Side-chain replacements in a minibinder for nucleoside 2-deoxyribosyltransferase

The target is nucleoside 2-deoxyribosyltransferase from Chloroflexota: MMHVFIAGLMQGSREDHLIDAQDYRSRITQALQVHVPGVKITDPYGLHPDSINYGLEKVRDTFVSMADLAGEADVLIAYLPQASMGTAIEMWTAFNANKYIIVVTPLKHNWVVRVTADEILPDLDTLLKQIENGRLAQLLDRKRLSPD

The starting design is a 93-residue minibinder: GEGLRQHALGLFDEAIGKITDPRLAELKRNLEKLRDDLRADPGIDAALARHGLKKAVKQQWQKNWNDGEAERIWKNGLLDLAEQMFEAFDAMA

Co-folded model of the target and the binder:
């Protein structure tokens, strides 16, 4: 069973406690559910939609739990229209666990992106096409290229 | 396409041939495995092959870094070859 973690901007560099639009998560989730049979999806926003209102103790526990899950997934998909420290930590965790990392971002020169990503895609539509045409499912069936 | 794949195979052969230090034996085995897989499957996904290379290089670098020998061991042209191998896969994608 393939496990996908959806990482991405929630607050980013915002100062007003508002969360950026999260519709990319539902679009990715829907595409995965239709085109990747049996997929398990971890979506931190879907699990914690009221996280902006959490007190620090719950923020700490949630942050640690989500970072751990990013390292357990088979694939991490990061949506980074702009920099996000939380997403970078999830990417770093997945990188250290030798997981496959796909980043949707215009930030192709960002060091975290360059170091951790296996694929850098320019926009969400490109990612959705790869899910819809079956490439993502085929990628993970070819684990034979992985060292032990 | 095929020219880039053959170029990548040549880079693997060159890198494998340069590895004589027993502290790099695991890297050598992993590169041999990746080369053999790349040779056997002309339809291999370049991004997946690149991921395998990334894992092999990262895994070995981390071991050598913990020993304090990484820069000395890896200065034998292997980092330059690794970069060229990544570039070849990027060009294939």
């Amino acid at each position: 069973m393939m496990h996908v973690f959806i990482a991405g901007l929630m607050q980013g560099s915002r100062e007003d406690h508002l969360i950026d639009a999260q519709d990319y998560r539902s679009r990715i989730t829907q595409a995965l559910q239709v085109h990747v049979p049996g997929v398990k999806i971890t979506d931190p926003y879907g699990l914690h939609p009221d996280s902006i209102n959490y007190g620090l103790e719950k923020v700490r526990d949630t942050f640690v739990s989500m970072a751990d899950l990013a390292g357990e997934a088979d694939v991490l998909i990061a949506y980074l229209p702009q920099a996000s420290m939380g997403t970078a930590i999830e990417m770093w965790t997945a990188f250290n666990a030798n997981k496959y990392i796909i980043v949707v971002t215009p930030l192709k020169h960002n060091w975290v992106v360059r170091v951790t990503a296996d694929e850098i895609l320019p926009d969400l539509d490109t990612l959705l096409k790869q899910i819809e045409n079956g490439r993502l499912a085929q990628l993970l069936d070819r684990k034979r290229l992985s060292p032990d | 396409g095929e020219g880039l794949r053959q170029h990548a195979l040549g880079l693997f052969d060159e890198a494998i041939g340069k590895i004589t230090d027993p502290r790099l034996a695991e890297l050598k085995r992993n590169l041999e495995k990746l080369r053999d897989d790349l040779r056997a499957d002309p339809g291999i996904d370049a991004a997946l092959a690149r991921h395998g290379l990334k894992k092999a290089v990262k895994q070995q670098w981390q071991k050598n870094w913990n020993d304090g020998e990484a820069e000395r061991i890896w200065k034998n042209g292997l980092l330059d070859l690794a970069e060229q191998m990544f570039e070849a896969f990027d060009a294939m994608a």

The site spans the target's Phe95 to Tyr100, Thr116 to Glu119, and the C-terminal stretch from Arg135 onward. The binder meets it with helix 3, part of helix 2 and the loop between them. Below, residues numbered 95 or higher are the target's, and the rest are the binder's. The structures are computed, so every effect on binding is a prediction rather than a measurement. Each mutant is made from, and compared with, the template, meaning the best design so far.

What does His51Leu do, given that this helix 3 histidine lies against the target's Tyr100 and hydrogen-bonds to Asp118? It is predicted to be very damaging, and the template stays. The mutant cannot be placed reliably on the target. Leucine's side chain cannot hydrogen-bond, which probably leaves Asp118 without a needed partner.

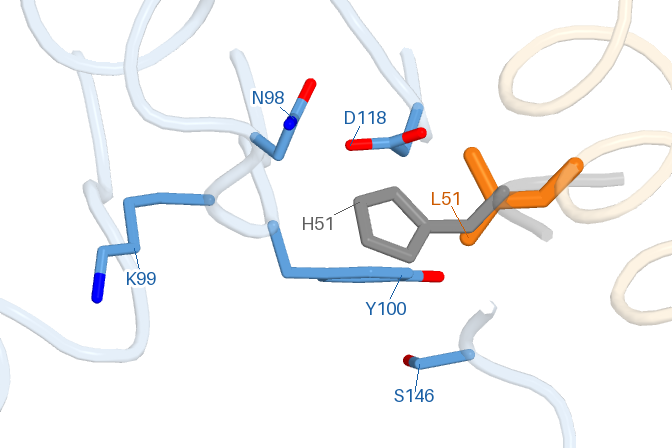
His51Leu overlaid on the template's pose, with the old side chain gray, the new one orange, and target residues, including Tyr100 and Asp118, blue. These views use one predicted model apiece and draw its polar contacts as dashes; some don't hold up in repeat predictions, and the text doesn't count them.

In helix 3, Lys55 contacts Asn98 and Pro147 and hydrogen-bonds to Ser146, while Ala56 grazes Pro147. How does Lys55Trp with Ala56Met fare? This mutant is expected to be a weaker binder. Its position is uncertain; the added bulk may crowd the target's tail, though neither replacement can be blamed alone.

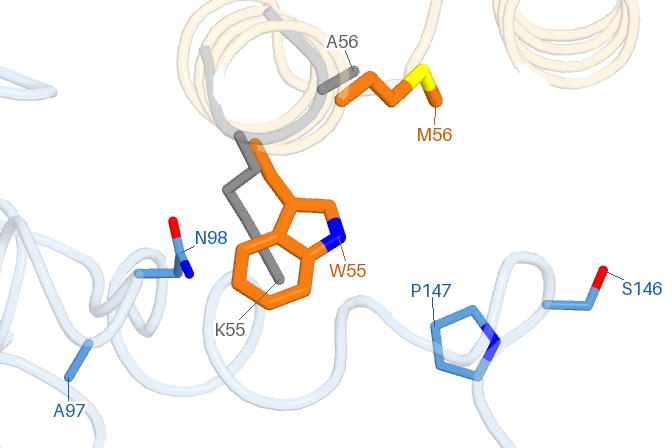
Lys55Trp and Ala56Met with the target's Asn98, Ser146 and Pro147.

Leu34 in helix 2 and Ile44 in the following loop both rest on Leu145. What comes of Leu34Ile with Ile44Val? The pair is predicted to be tolerated, with little change, and is not adopted. Neither new residue keeps a steady contact, suggesting some latitude in how Leu145 is covered.

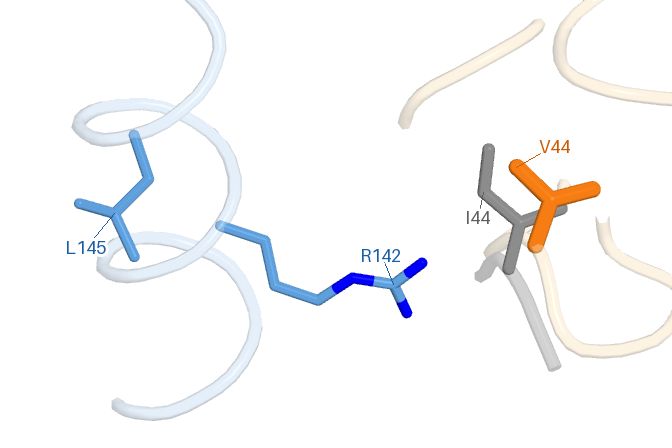
Ile44Val with the target's Arg142 and Leu145.

What if Lys33Ser and Lys55His come together? Lys33, in helix 2, hydrogen-bonds to the backbone of Ser146, and Lys55 touches Asn98, Ser146 and Pro147. Predicted affinity decreases, and no dependable arrangement emerges. The shorter side chains may fail to reach Ser146, but their effects cannot be separated.

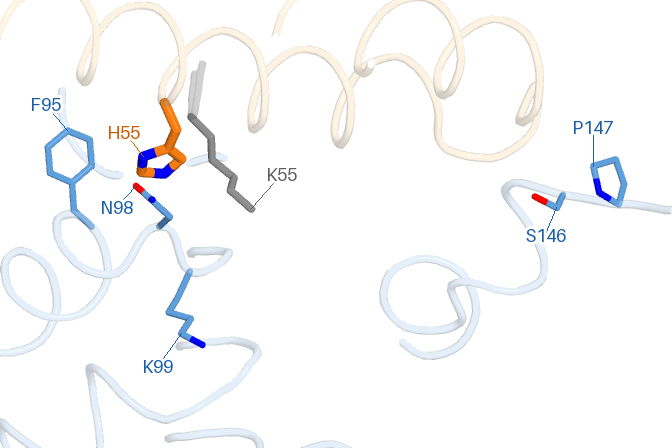
Lys55His with the target's Asn98, Ser146 and Pro147.

Ala47 in helix 3 sits against Glu119. What is the effect of Ala47Ile? It is predicted to destabilize the complex severely. The new contacts are unresolved, but a branched side chain plausibly overfills a space suited to a methyl group.

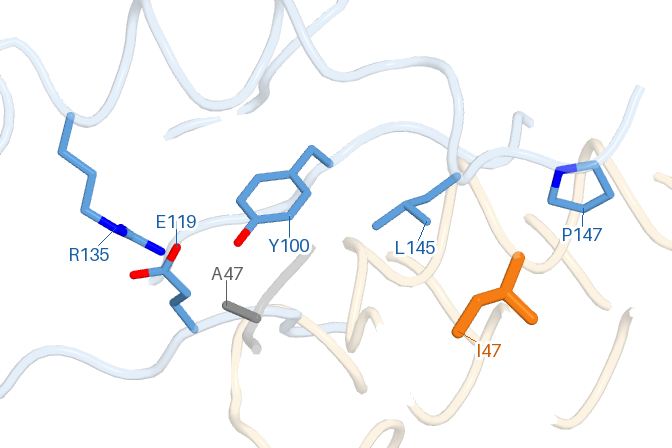
Ala47Ile overlaid on the template's pose, with the target's Tyr100, Glu119 and Arg135.

How does Ala47Leu do at the same contact with Glu119? It too is predicted to be very damaging, with no trustworthy placement. Since both shapes fare badly, the likely problem is nonpolar bulk beside a charged carboxylate.

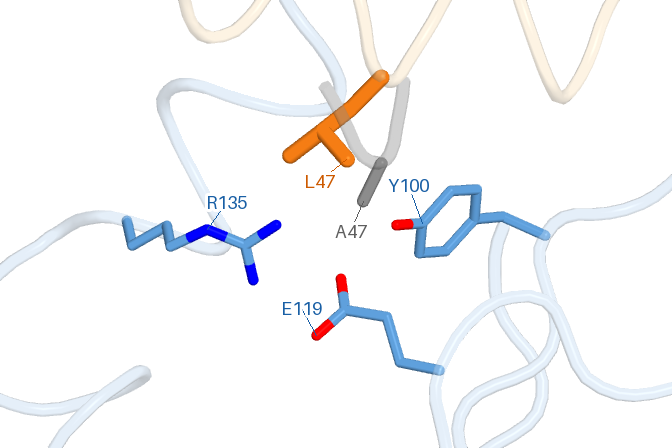
Ala47Leu overlaid on the template's pose, with the target's Tyr100, Glu119 and Arg135.

In helix 3, Gly52 brushes Leu145 and Pro147, while Lys54 lies on Phe95, hydrogen-bonds to the Thr116 backbone and forms a salt bridge with Asp118. What follows from Gly52Asp with Lys54Glu? Predicted affinity decreases sharply, and the binding geometry is unclear. Glutamate could repel Asp118, although the aspartate at 52 may also contribute.

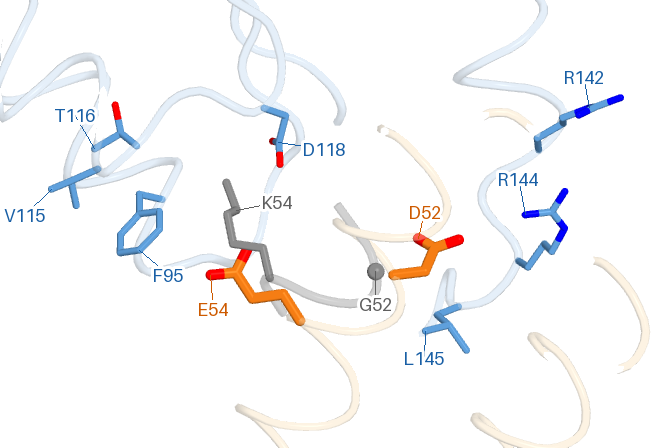
Gly52Asp and Lys54Glu with the target's Phe95, Thr116, Asp118 and Leu145.

What happens when Leu34, which contacts Leu145, undergoes the replacement Leu34Tyr? The mutant is expected to be a weaker binder. It has no well-defined position on the target; perhaps the larger, more polar ring fits poorly where an aliphatic side chain sat.

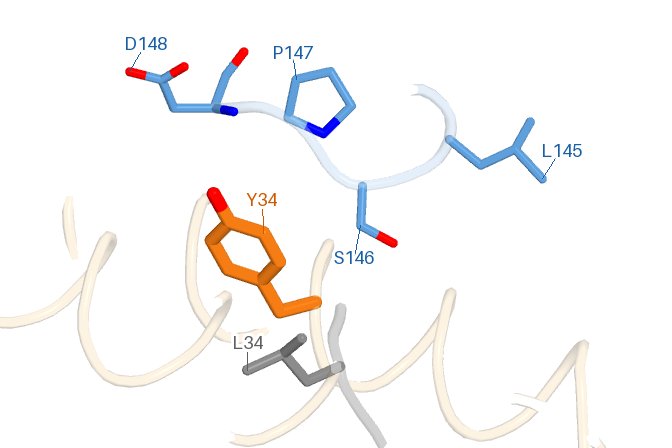
Leu34Tyr with the target's Leu145 through Asp148.

How does Leu34Ile combine with Lys55Val, where the leucine touches Leu145 and the lysine touches Asn98, Ser146 and Pro147? The pair is predicted to be advantageous, and this mutant becomes the template. Ile34 only skims Leu145, while Val55 keeps the packing against Asn98 and Pro147 without the Ser146 hydrogen bond. A compact nonpolar group may suit the proline ring. The earlier neutral pair containing Leu34Ile hints that valine matters more, but neither replacement is tested alone.

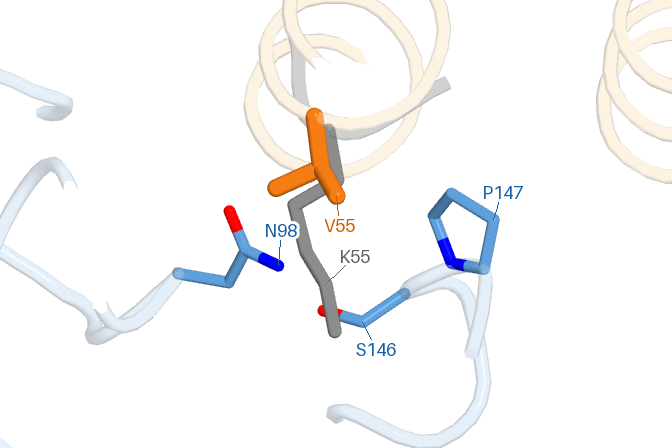
Lys55Val with the target's Asn98, Ser146 and Pro147.

In this template, Lys33 hydrogen-bonds to the Arg144 backbone, and His51 contacts Lys99, Tyr100 and Asp118, hydrogen-bonding to the aspartate. What do Lys33Tyr and His51Trp do together? They are predicted to destabilize the complex greatly. Tyr33 leans on Pro147, and Trp51 touches Tyr100, Asp118, Arg142 and Ser146, but neither keeps its hydrogen bond. Lys54 and Lys58 lose their bonds to the backbones of Thr116 and Asn96, and Val55 leaves Pro147. The large rings seem to gain packing at the expense of polar contacts.

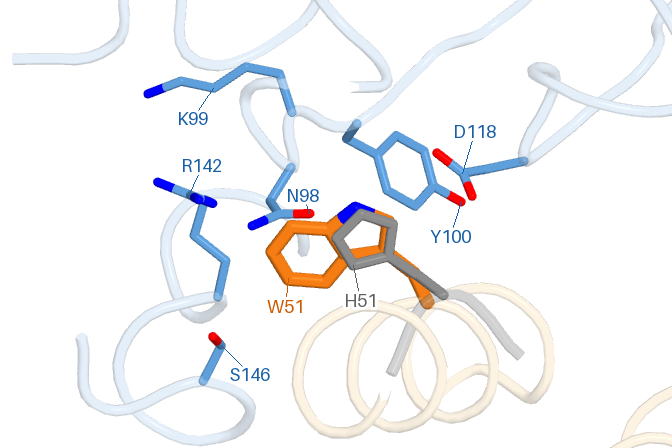
His51Trp with the target's Tyr100, Asp118, Arg142 and Ser146.

Leu38 in helix 2 has no lasting contact with the target. What does Leu38Val do? Predicted affinity decreases steeply. Valine makes no lasting contact either, so the interface does not explain the result. The leucine may support the binder's own fold.

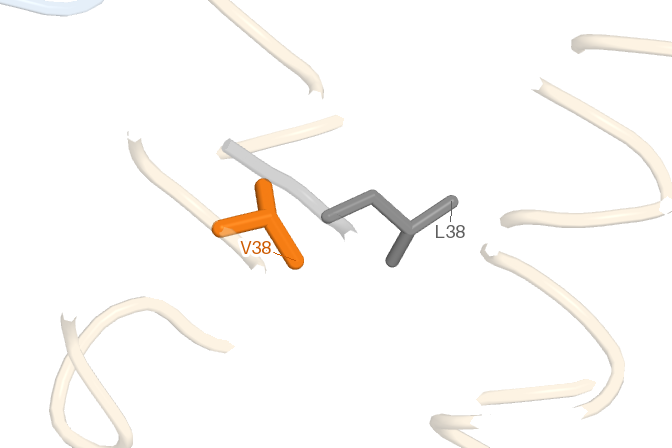
Leu38Val, with no target residue near enough to draw.

Gly52 lies just within reach of Leu145, Ser146 and Pro147. How does Gly52Leu fare? It is predicted to be damaging. Leucine settles against those residues, but the binder's Asp37 loses contact with Leu145 and Lys54 with Phe95. Filling this gap may wedge neighboring surfaces apart.

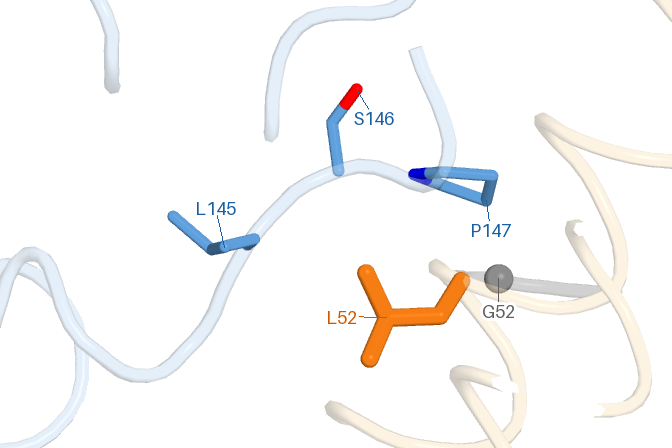
Gly52Leu with the target's Leu145, Ser146 and Pro147.

What about Arg50Pro, at a helix 3 position in light contact with Ala117 and Asp118? The mutant is expected to be a much weaker binder and cannot be positioned with confidence. Proline lacks the backbone hydrogen used in helical bonding, so it probably distorts the main binding helix.

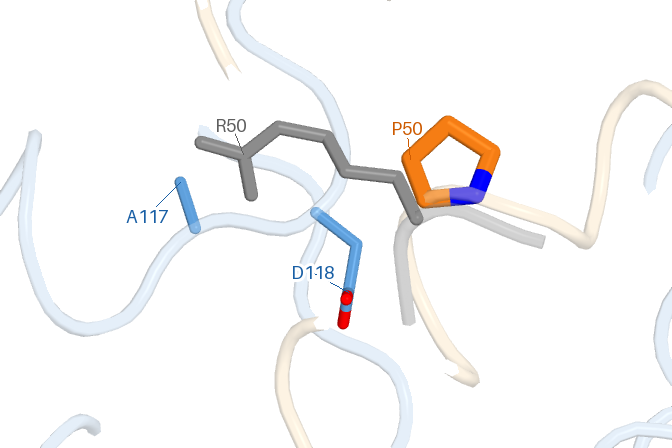
Arg50Pro with the target's Ala117 and Asp118.

Lys54 engages Phe95, the Thr116 backbone and Asp118. What is the effect of Lys54Leu alone? It is predicted to be highly damaging. Leucine still meets Phe95, but the hydrogen bond and salt bridge vanish, as does Lys58's bond to the Asn96 backbone. The positive amino group appears to be what matters, consistent with the earlier mutant containing Lys54Glu.

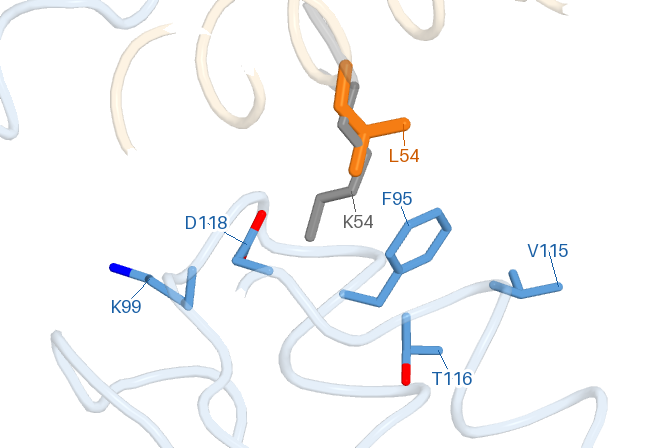
Lys54Leu with the target's Phe95, Thr116 and Asp118.

Asp37 in helix 2 presses against Leu145. What comes of Asp37Ala? Predicted affinity increases greatly, and the mutant becomes the template. Alanine makes only glancing contact with Arg144 and Leu145, while Lys33 gains a salt bridge to Asp148. Removing the carboxylate may avoid burying a charge against leucine and free Lys33 to pair with the target.

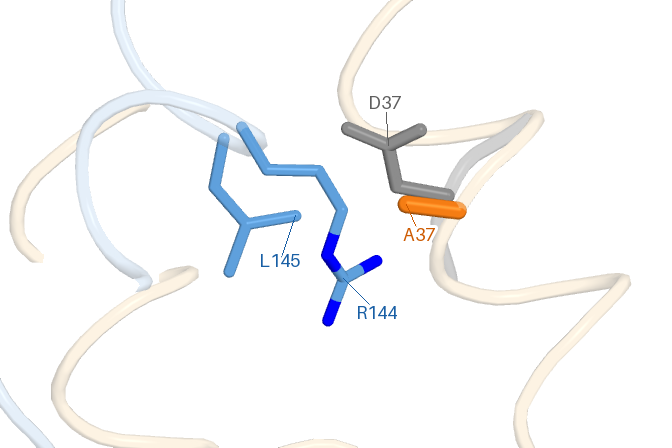
Asp37Ala with the target's Arg144 and Leu145.

The loop residue Asp45 forms a salt bridge with Arg135. How does Asp45Phe do? It is predicted to destabilize the complex. Phenylalanine lies against Arg142, and the binder shifts. Leu48 gains contact with Lys143 and His51 with Lys99, but Asn30 parts from Pro147, Lys33 from the Ser146 backbone, and Asp41 from its salt-bridge partner Arg144. The Arg135 pairing probably helps hold the binder in register.

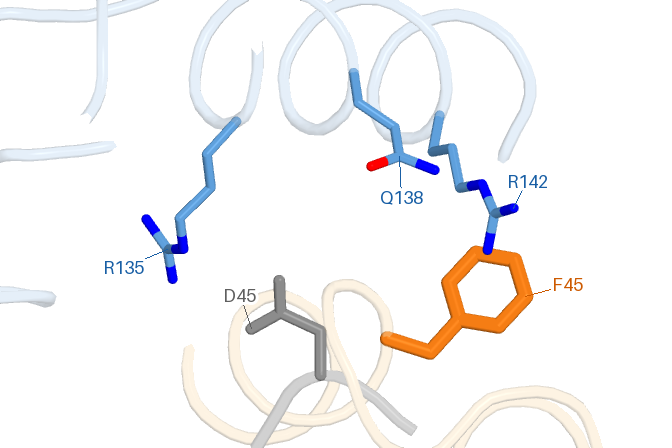
Asp45Phe with the target's Arg135, Gln138 and Arg142.

Lys33 now rests on Ser146, bonds to its backbone and pairs with Asp148, while Ala56 grazes Pro147. What follows from Lys33Ser with Ala56Asn? A far weaker binder is expected, with no reliable model of its contacts. Serine lacks lysine's reach and charge, a likely cause, though asparagine could also unsettle helix 3.

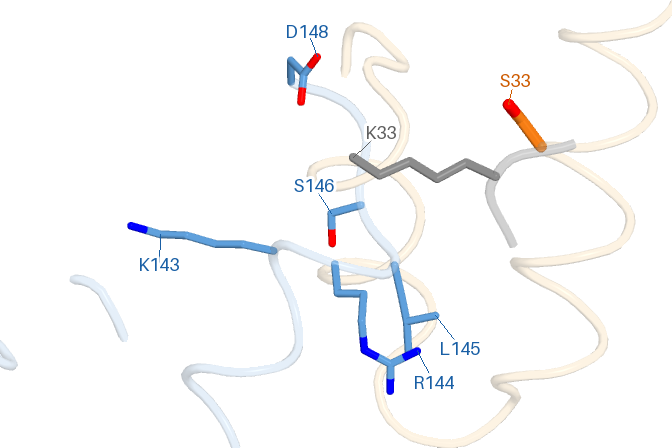
Lys33Ser overlaid on the template's pose, with the target's Arg144, Ser146 and Asp148.

Glu83 in helix 5 makes no consistent contact with the target. What does Glu83Asp do? It is predicted to stabilize the complex and is carried forward. The shorter aspartate also has no consistent target partner, so the contacts leave the gain unexplained.

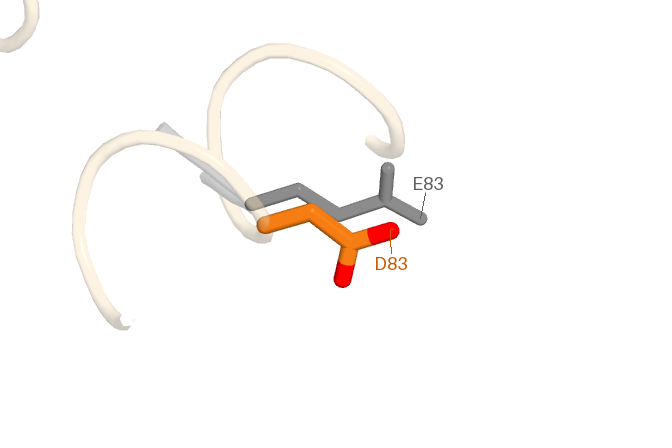
Glu83Asp, with no target residue near enough to draw.

The best design overall carries Leu34Ile, Asp37Ala, Lys55Val and Glu83Asp. Its interface is modeled with confidence, and it is expected to be a much stronger binder than the starting design.

Its sequence is: GEGLRQHALGLFDEAIGKITDPRLAELKRNLEKIRDALRADPGIDAALARHGLKVAVKQQWQKNWNDGEAERIWKNGLLDLADQMFEAFDAMA

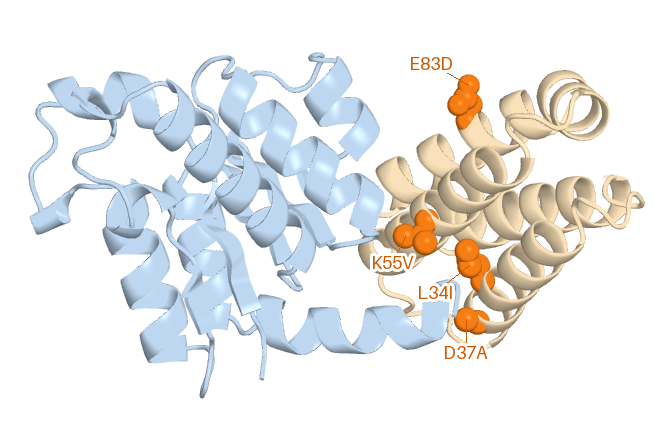
The whole final complex, with the target pale blue, the binder pale orange, and side chains that differ from the start as orange spheres.

Against this target, the predictions favor an unbroken helix 3 that presents polar partners to Asp118: a hydrogen-bonding histidine at 51 and a positive lysine at 54, which also reaches Phe95 and Thr116. They favor small residues where the fit seems tight, alanine at 47 and glycine at 52. A compact valine at 55, facing Asn98 and Pro147, is favored together with isoleucine at 34. Leu48 adds packing around Tyr100 and Leu139, and Lys58 bonds to Asn96 and Asn98, though neither is varied here.

Along the target's C-terminal stretch, the favored design has a small, uncharged residue at 37 beside Leu145 and complementary charges around it: Lys33 with Asp148, Asp41 with Arg144, and Asp45 with Arg135. The predictions argue against bulk at 47 or 52, tyrosine at 34, nonpolar replacements at 45, 51 or 54, and proline at 50. They also favor leucine at 38 and aspartate at 83, so positions with no steady target contact deserve attention too.